# Designing a minibinder against an Idiomarina nucleotidyltransferase

The target is a nucleotidyltransferase from unclassified Idiomarina.

Target sequence: MADLTKLLSKHREEIQQIVEKYNAKNVRVFGSVASITDVEGSDIDLLVETTPETTLFDIGAIKFELSEVLGVEVDVLTPNSLPLSFKKQVERAACSI

Starting binder: SIFDELAELSAKLKEVVEKRGSKPLEYGVEFFEKQIKIAKQEGYLSEEELKKMKEQAEKVINN

The predicted pose of the binder on its target:
Amino acid sequence: MADLTKLLSKHREEIQQIVEKYNAKNVRVFGSVASITDVEGSDIDLLVETTPETTLFDIGAIKFELSEVLGVEVDVLTPNSLPLSFKKQVERAACSI
Amino acid sequence: SIFDELAELSAKLKEVVEKRGSKPLEYGVEFFEKQIKIAKQEGYLSEEELKKMKEQAEKVINN
Repeated sequence: MADLTKLLSKHREEIQQIVEKYNAKNVRVFGSVASITDVEGSDIDLLVETTPETTLFDIGAIKFELSEVLGVEVDVLTPNSLPLSFKKQVERAACSI
Repeated sequence: SIFDELAELSAKLKEVVEKRGSKPLEYGVEFFEKQIKIAKQEGYLSEEELKKMKEQAEKVINN
């Protein structure tokens, strides 16, 4: 939706800073167009790339802090957490923040 | 099986969440469970990637 795109643009730098703070990188957005994810309870789906230092706590902390900053439910995904049937679509459709 | 091991680690992670009361950790465990479900259904993750999933859980449990 236009409101979600506007929300992401407004908070772009903070989103990037939080992702980097928790040892991840290359944050992208997708899922506004179709039900690509298995979870319909989230308002925003973000794809992040992990590093060797990224922990389960880091992934959860990204979700927690971004949900608070954006005021909506955020789901955080990684390439290896995607269903194979969606992986190509998500990687092609995902937009850098 | 590796998936039996991952399920056991998931249960231990939930116990850690109950003890610590950490929302970030709770969300991390939800992500881990989603990874297991996808890996079991899809079958495309290598043995090395499944081993990395085990290591991620063990780091949390052992700390």

Nothing here has been tested in the laboratory: the structures and all effects on binding are a model's predictions.

## 1. What do Leu13→Val, Tyr27→Phe and Glu42→Leu do?

This variant is expected to be a much weaker binder than the start, which remains the current lead. Binder Phe27 still meets target Lys63 and Phe64, but no longer Gly60. Binder Glu42 rests against target Pro83 and hydrogen-bonds to the Leu84 backbone, whereas leucine, with no polar group, finds no lasting partner. The binder shifts and its Val13 reaches target Phe57. The lost hydrogen bond may matter, but no mutation is tested alone.

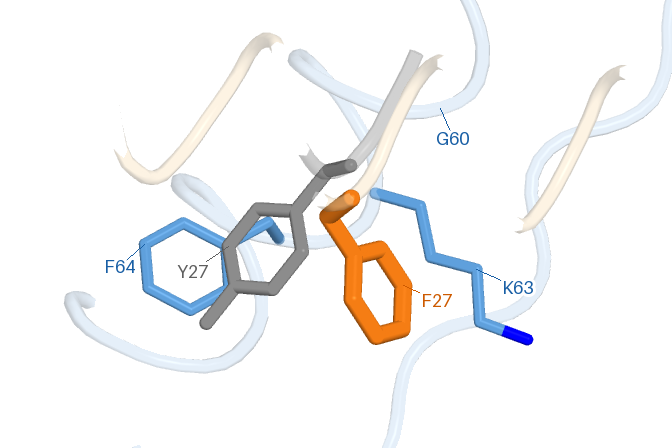
Tyr27→Phe near target Gly60, Lys63 and Phe64, with the old binder overlaid on the new pose, the old side chain gray, the new one orange and target residues blue. Dashes in these pictures mark polar contacts in a single prediction; the discussion ignores those that don't recur across predictions.

## 2. How does the binder take Glu42→Met, Tyr44→Ile and Gln56→Ile?

The set is predicted to be tolerated, with no real gain, and is not kept. Binder residues 42 and 44 give up their hydrogen bonds to the target backbone. In a shifted pose, Met42 lies against target Pro83 and Phe86, while binder Ile56 meets target Thr55 and Leu56, forming a backbone hydrogen bond with the latter. Gains and losses may cancel.

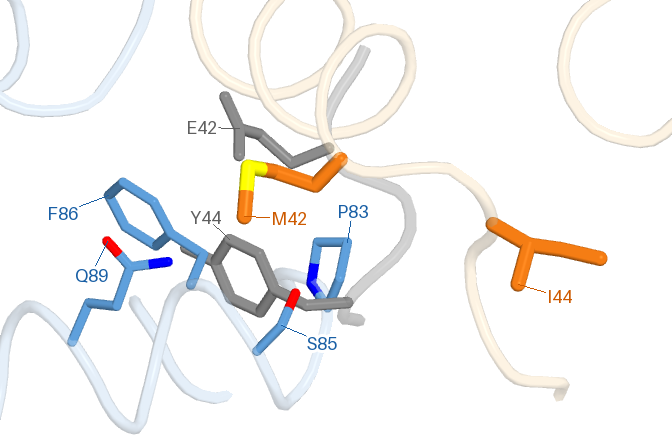
Glu42→Met and Tyr44→Ile near target Pro83 and Phe86, with the old binder overlaid on the new pose.

## 3. What follows from Pro24→Leu, Lys34→Leu and Ala57→Gly?

They are predicted to be very damaging, and the model cannot place the binder reliably. In the current lead, Pro24 nestles among target Phe57, Ala61 and Phe64, and Lys34 forms a salt bridge with target Asp75. Leucine cannot supply that charge, though the cause could lie with any of the mutations.

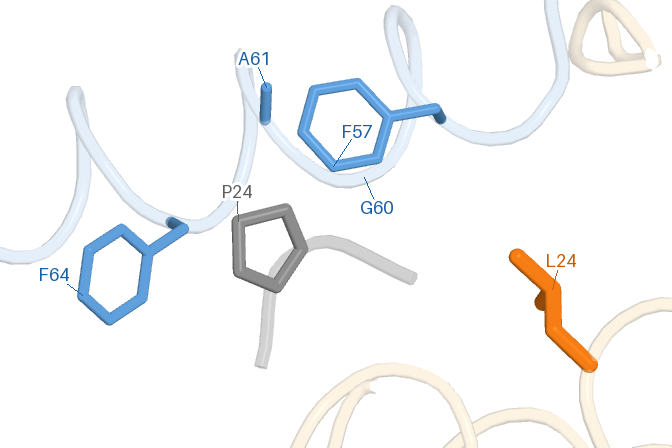
Pro24→Leu near target Phe57, Ala61 and Phe64, with the variant overlaid on the earlier pose.

## 4. What about Tyr27→Asn with Leu45→Trp?

The pair comes out far behind in the prediction. Binder Asn27 gains a hydrogen bond to the backbone of target Gly60 but loses tyrosine's contact with target Phe64. Trp45, in the binder's loop, meets target Asn80 just as leucine does. Leaving Phe64 less covered is a plausible cost, though tryptophan's bulk could also contribute.

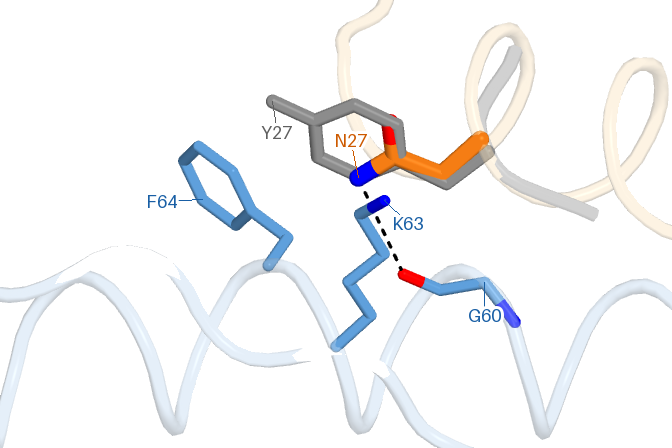
Tyr27→Asn beside target Gly60, Lys63 and Phe64.

## 5. How do Gly28→Tyr, Phe31→Leu and Glu42→Phe fare?

They are predicted to weaken binding greatly, leaving no trustworthy pose. All lie on the binder's second helix. Gly28 just grazes target Leu56 and Gly60, so a ring there may crowd the interface. The variant also replaces the ring that touches target Leu56 and Ile59, and the glutamate that bonds to the target backbone.

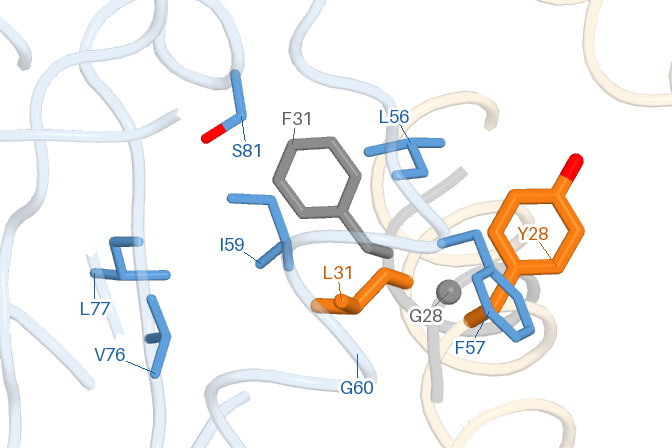
Phe31→Leu and Gly28→Tyr near target Leu56, Phe57, Ile59 and Gly60.

## 6. What comes of Phe31→Val, Gln41→Arg and Tyr44→Phe?

This variant is expected to be a stronger binder and becomes the current lead, carrying all three mutations forward. The smaller Val31 keeps hydrophobic contact with target Leu56 and Ile59. Binder Arg41 pairs with target Asp38, where glutamine has no stable partner. Binder Phe44 loses the hydrogen bond to the target's Leu82 backbone but touches its Asn80 and Leu84. The pose shifts, bringing binder Leu13 and Phe32 onto target Phe57. Either the salt bridge or the new seating could explain the gain.

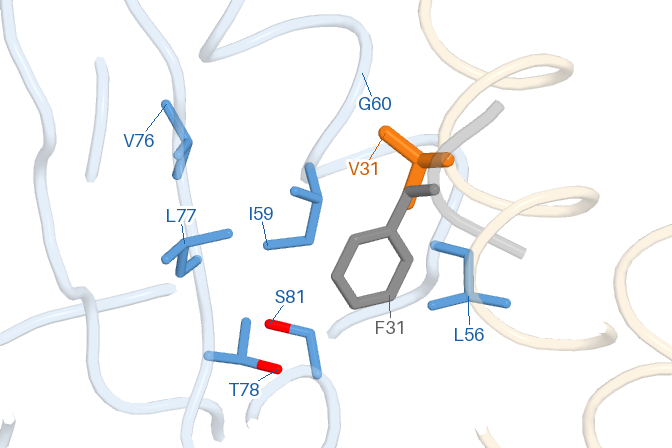
Phe31→Val near target Leu56, Ile59, Thr78 and Ser81.

## 7. What happens with Tyr27→Gln, Gly28→Lys and Arg41→Leu?

The variant falls far behind the current lead in the prediction, and its placement is uncertain. Leucine cannot keep the salt bridge to target Asp38, and glutamine removes the ring lying against target Phe64. Lysine puts a long, charged side chain near the target's hydrophobic Leu56 and Phe57, probably a poor match.

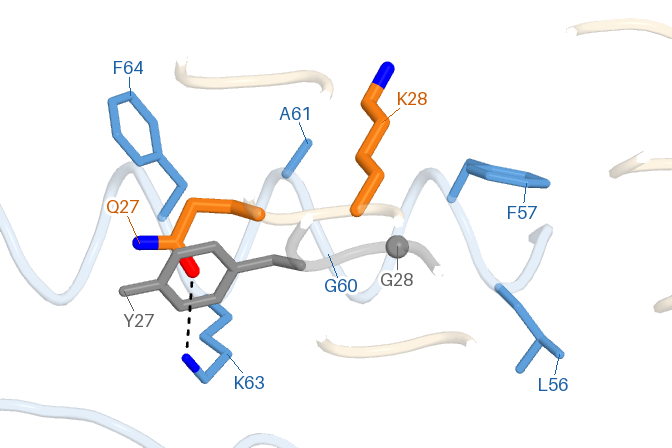
Tyr27→Gln and Gly28→Lys near target Leu56, Phe57, Lys63 and Phe64.

## 8. What is the effect of Phe32→Ile with Phe44→Val?

The pair is predicted to be severely damaging, and no dependable complex emerges. In the current lead, Phe32 touches target Phe57, and Phe44 touches target Asn80 and Leu84. Both replacements are hydrophobic but smaller and branched, suggesting that reach or shape matters in at least one place.

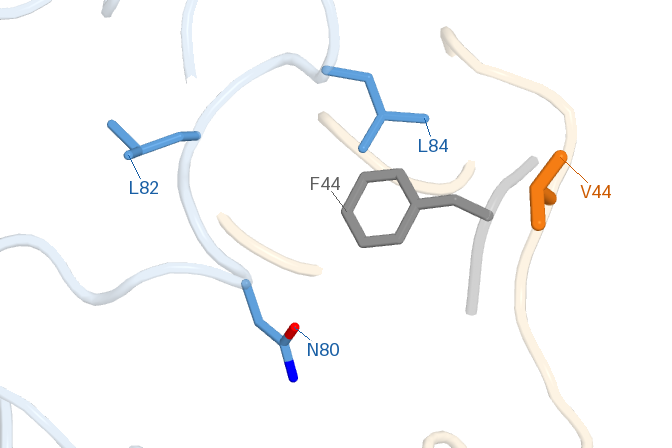
Phe44→Val near target Asn80, Leu82 and Leu84, with the variant overlaid on the earlier pose.

## 9. Where do Pro24→Asp and Gly28→Ala leave the design?

It is expected to be a far weaker binder, with no settled pose. Aspartate brings a charge to where binder Pro24 meets the target's nonpolar Ala61 and Phe64. Alanine adds a methyl group where binder Gly28 skims the target helix. Either a buried charge or crowding could be responsible.

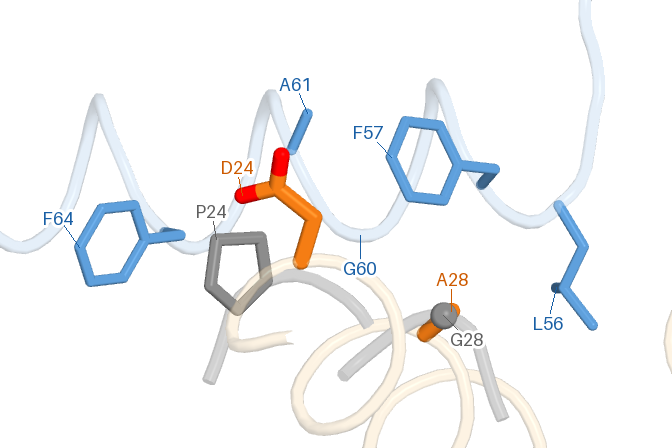
Pro24→Asp and Gly28→Ala near target Phe57, Gly60, Ala61 and Phe64.

## 10. What do Gly28→Ala, Ile38→Tyr and Ala57→Lys bring?

They are predicted to weaken binding sharply, again without a reliable complex. Each enlarges a binder residue close to the target: Ile38 rests on target Ser81, while Gly28 and Ala57 brush target Phe57. A second setback with Ala28 casts suspicion on it, without isolating it.

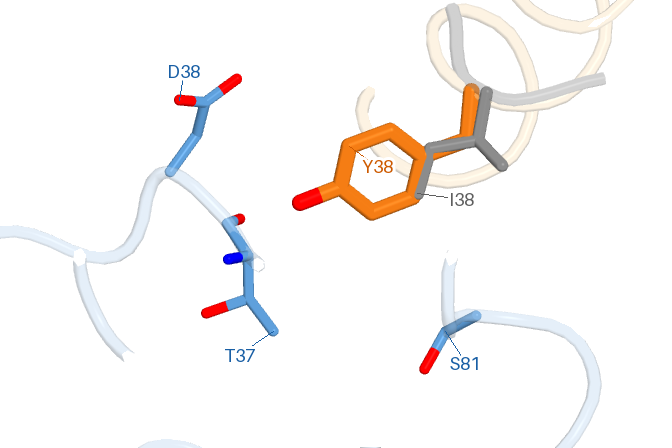
Ile38→Tyr near target Thr37, Asp38 and Ser81, with the variant overlaid on the earlier pose.

## 11. How does Gly28→Tyr combine with Phe44→Val?

The combination comes out far behind in the prediction. Binder Tyr28 does find room against target Leu56 and Phe57, but binder Leu13 and Phe32 lose Phe57, and binder Gln56 loses its hydrogen bond to the target's Leu56 backbone. Val44 keeps target Leu84 but not Asn80. The new contacts may displace more useful ones.

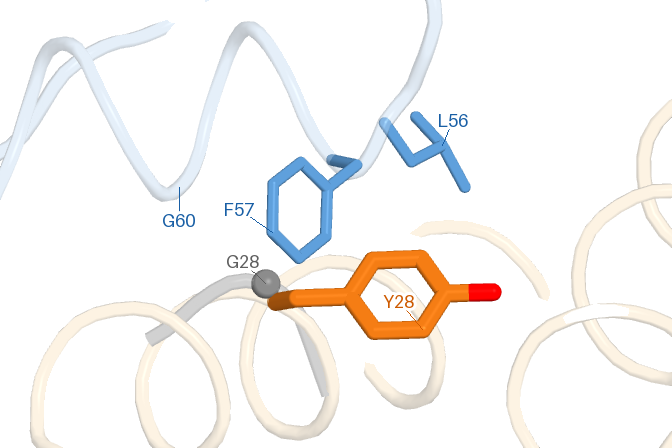
Gly28→Tyr beside target Leu56, Phe57 and Gly60.

## 12. What changes with Tyr27→Leu and Gln56→Met?

The variant is expected to be a weaker binder and is set aside. Binder Leu27 keeps tyrosine's target neighbours, Gly60, Lys63 and Phe64. On the binder's third helix, Met56 lacks glutamine's amide, and both the hydrogen bond to target Leu56 and the contact with target Phe57 disappear. The binder shifts, taking its Pro24 off target Phe64 and its Val31 off target Leu56, which may explain the decline.

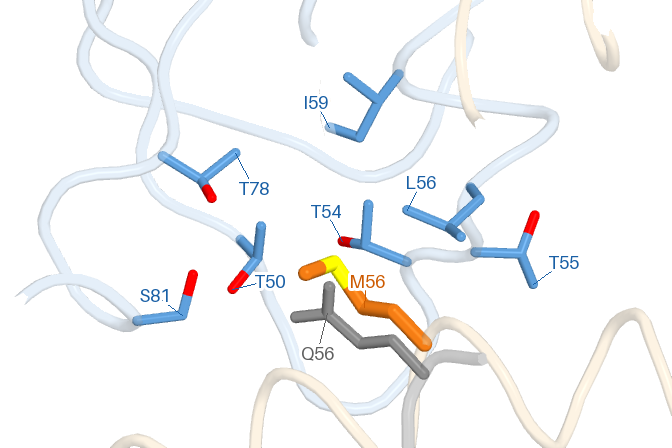
Gln56→Met near target Thr50, Thr55 and Leu56, with the old binder overlaid on the new pose.

## 13. What about Pro24→Met with Val29→Ala?

The pair comes out about level in the prediction, so the current lead stays. Binder Met24 preserves contact with target Ala61 and Phe64 and extends to Glu65. Binder residue 29 only grazes target Phe57 in either form. Proline thus appears replaceable by a flexible nonpolar side chain.

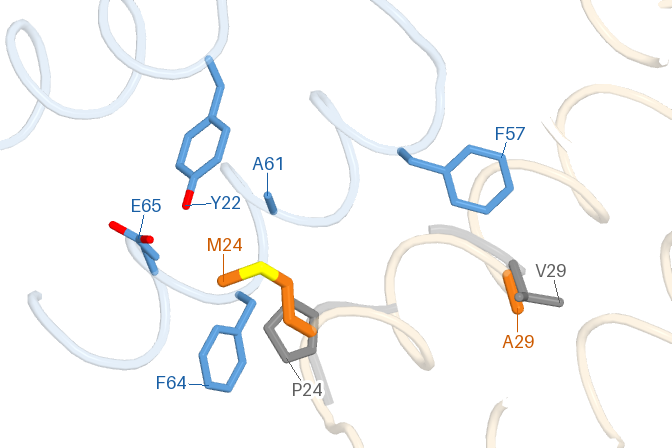
Pro24→Met and Val29→Ala near target Phe57, Ala61, Phe64 and Glu65.

## 14. How do Leu13→Phe, Lys23→Asp and Phe44→Leu fare?

Together they are predicted to be highly damaging. Binder Lys23 lies along target Phe64, a contact the short aspartate does not hold. As the binder shifts, its residue 13 moves from target Phe57 to Leu56, and its Leu44 meets target Phe86. Binder Pro24, Val31 and Phe32 lose target Phe64, Leu56 and Phe57 respectively, so disrupted hydrophobic packing is a likely cause.

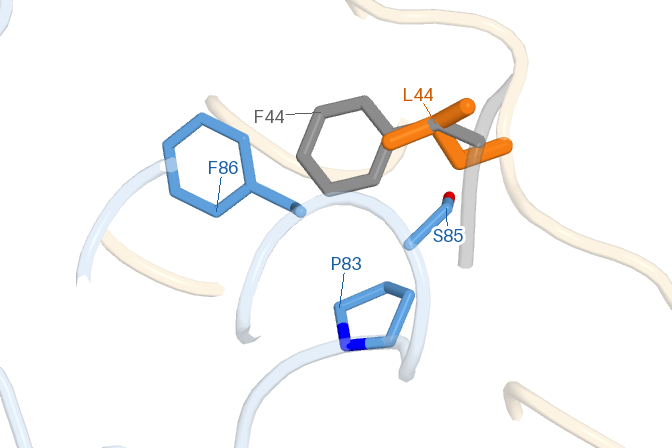
Phe44→Leu near target Pro83, Ser85 and Phe86, with the old binder overlaid on the new pose.

## 15. What follows from Leu25→Tyr and Phe32→Ile?

They are predicted to weaken binding greatly, and the model finds no convincing placement. Both original binder residues touch target Phe57, so enlarging one and shrinking the other may spoil the fit around that ring. Ile32 also appears in variant 8, but never alone.

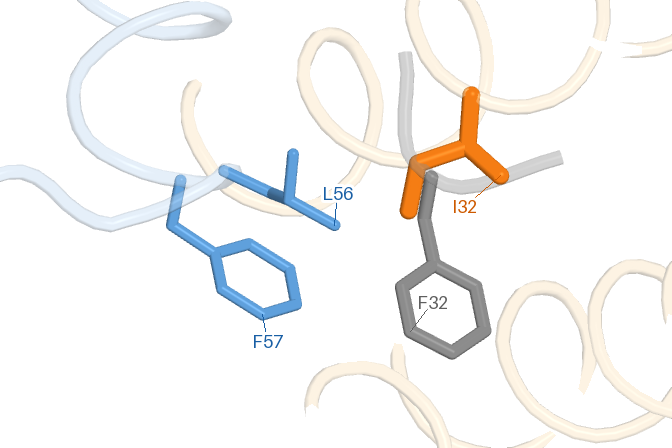
Phe32→Ile beside target Leu56 and Phe57.

## 16. What happens with Tyr27→Glu and Ile38→Met?

The pair is predicted to be advantageous, and both mutations join the current lead. Binder Glu27 keeps contact with target Gly60 and Phe64 while its carboxylate forms a salt bridge with target Lys63. Met38 reaches target Pro83 instead of Ser81, and binder Phe44 leaves target Leu84 and gains Ser81 and Leu82. Adding a charge pair while retaining packing plausibly helps, though methionine may share the credit.

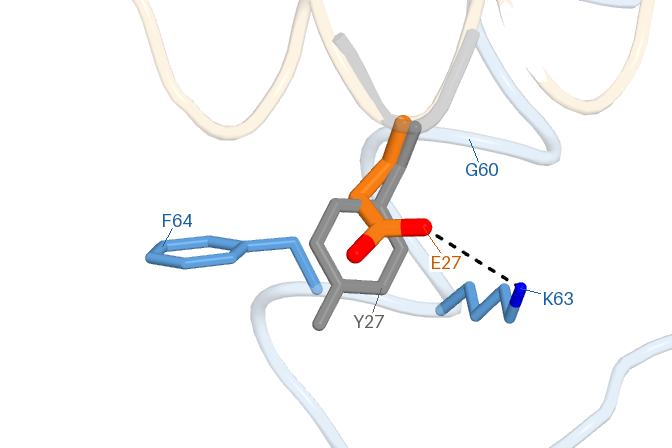
Tyr27→Glu beside target Gly60, Lys63 and Phe64.

## 17. What is the effect of Leu25→Arg with Glu27→Leu?

This variant is expected to be a much weaker binder. Its Leu27 touches the same target residues as glutamate but cannot pair with the charge on Lys63. Its Arg25 still meets target Phe57, now bringing a charge to a hydrophobic patch. The pose shifts, and binder Leu13 and Phe32 leave that ring. The result fits a useful salt bridge at position 27 without proving it.

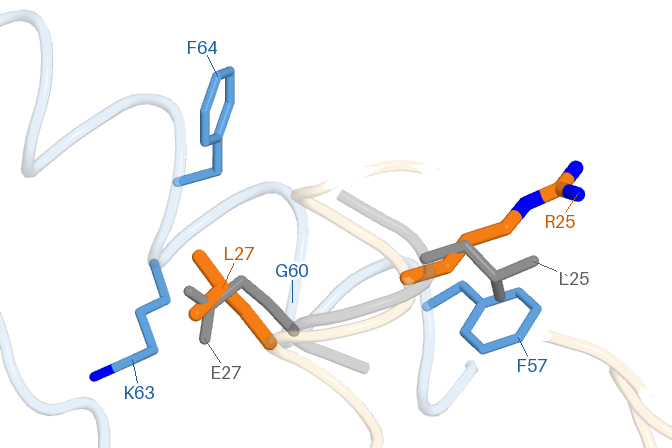
Glu27→Leu and Leu25→Arg near target Phe57, Gly60, Lys63 and Phe64.

## 18. What do Lys23→Arg, Pro24→Met and Lys34→Arg do?

They are predicted to be tolerated, roughly matching the current lead, and are not adopted. Binder Arg23 keeps target Phe64 and pairs with Glu68, while Met24 again reaches target Glu65. Binder Arg34 pairs with target Asp75 and hydrogen-bonds to the Val76 backbone, but remains near the target's like-charged Lys63. Binder Arg41 also recovers a salt bridge to target Asp38 that the current lead lacks. The contacts do not explain why these additions bring no gain.

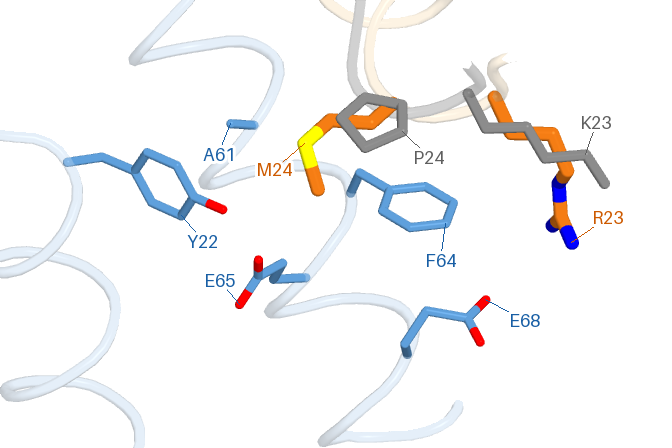
Pro24→Met and Lys23→Arg near target Ala61, Phe64, Glu65 and Glu68.

## 19. How does the binder take Met38→Gln, Glu42→Gln and Gln56→Arg?

It comes out far behind in the prediction. Binder residue 38 leaves target Pro83 for Val39, although Gln42 stays on that proline. Binder Arg56 hydrogen-bonds to target Thr50 and the Thr54 backbone, abandoning glutamine's contacts with target Thr55, Leu56 and Phe57. The pose shifts, and binder Leu13, Pro24 and Val31 lose hydrophobic partners, which the new contacts apparently fail to make up for.

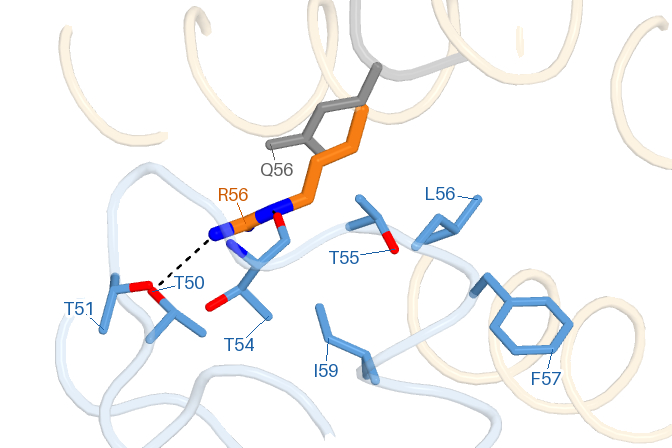
Gln56→Arg near target Thr50, Thr54, Leu56 and Ile59, with the old binder overlaid on the new pose.

## What does this target want from a binder?

The best design is variant 16, expected to be a far stronger binder than the start, with a confidently modelled interface. It carries Tyr27→Glu, Phe31→Val, Ile38→Met, Gln41→Arg and Tyr44→Phe.

Final binder: SIFDELAELSAKLKEVVEKRGSKPLEEGVEVFEKQIKMAKREGFLSEEELKKMKEQAEKVINN

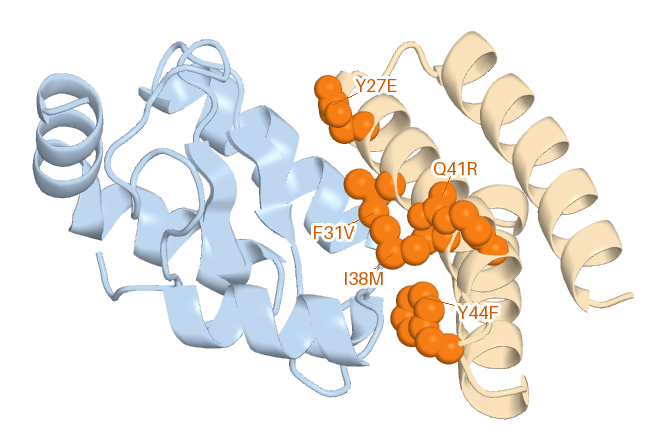
The whole final complex, with the target pale blue, the binder pale orange and side chains that differ from the start as orange spheres.

Because the mutations come in groups, preferences at single positions are inferences. The predictions favor close nonpolar packing along the target helix running from Leu56 to Phe64. Binder Leu13, Leu25, Phe32, Ala57 and Val60 surround target Phe57; a compact Val31 meets target Leu56 and Ile59; and binder residues 23 and 24 cover target Phe64. A long lysine or arginine suits position 23, and proline or methionine suits 24.

Around this core, the predictions favor glutamate at binder position 27, facing target Lys63, and methionine at 38 and phenylalanine at 44, against target Pro83. They also favor a hydrogen bond from binder position 56 to the target's Leu56 backbone, as seen with glutamine. Binder Arg41 is retained, but its salt bridge is absent from the final model, so its role is uncertain.

The predictions argue against enlarging binder Gly28, replacing its Phe32 with isoleucine, or putting charges at its positions 24 and 25. Extra polar contacts alone do not ensure a predicted gain, and they appear a poor trade when the binder loses its fit around target Leu56, Phe57 and Phe64.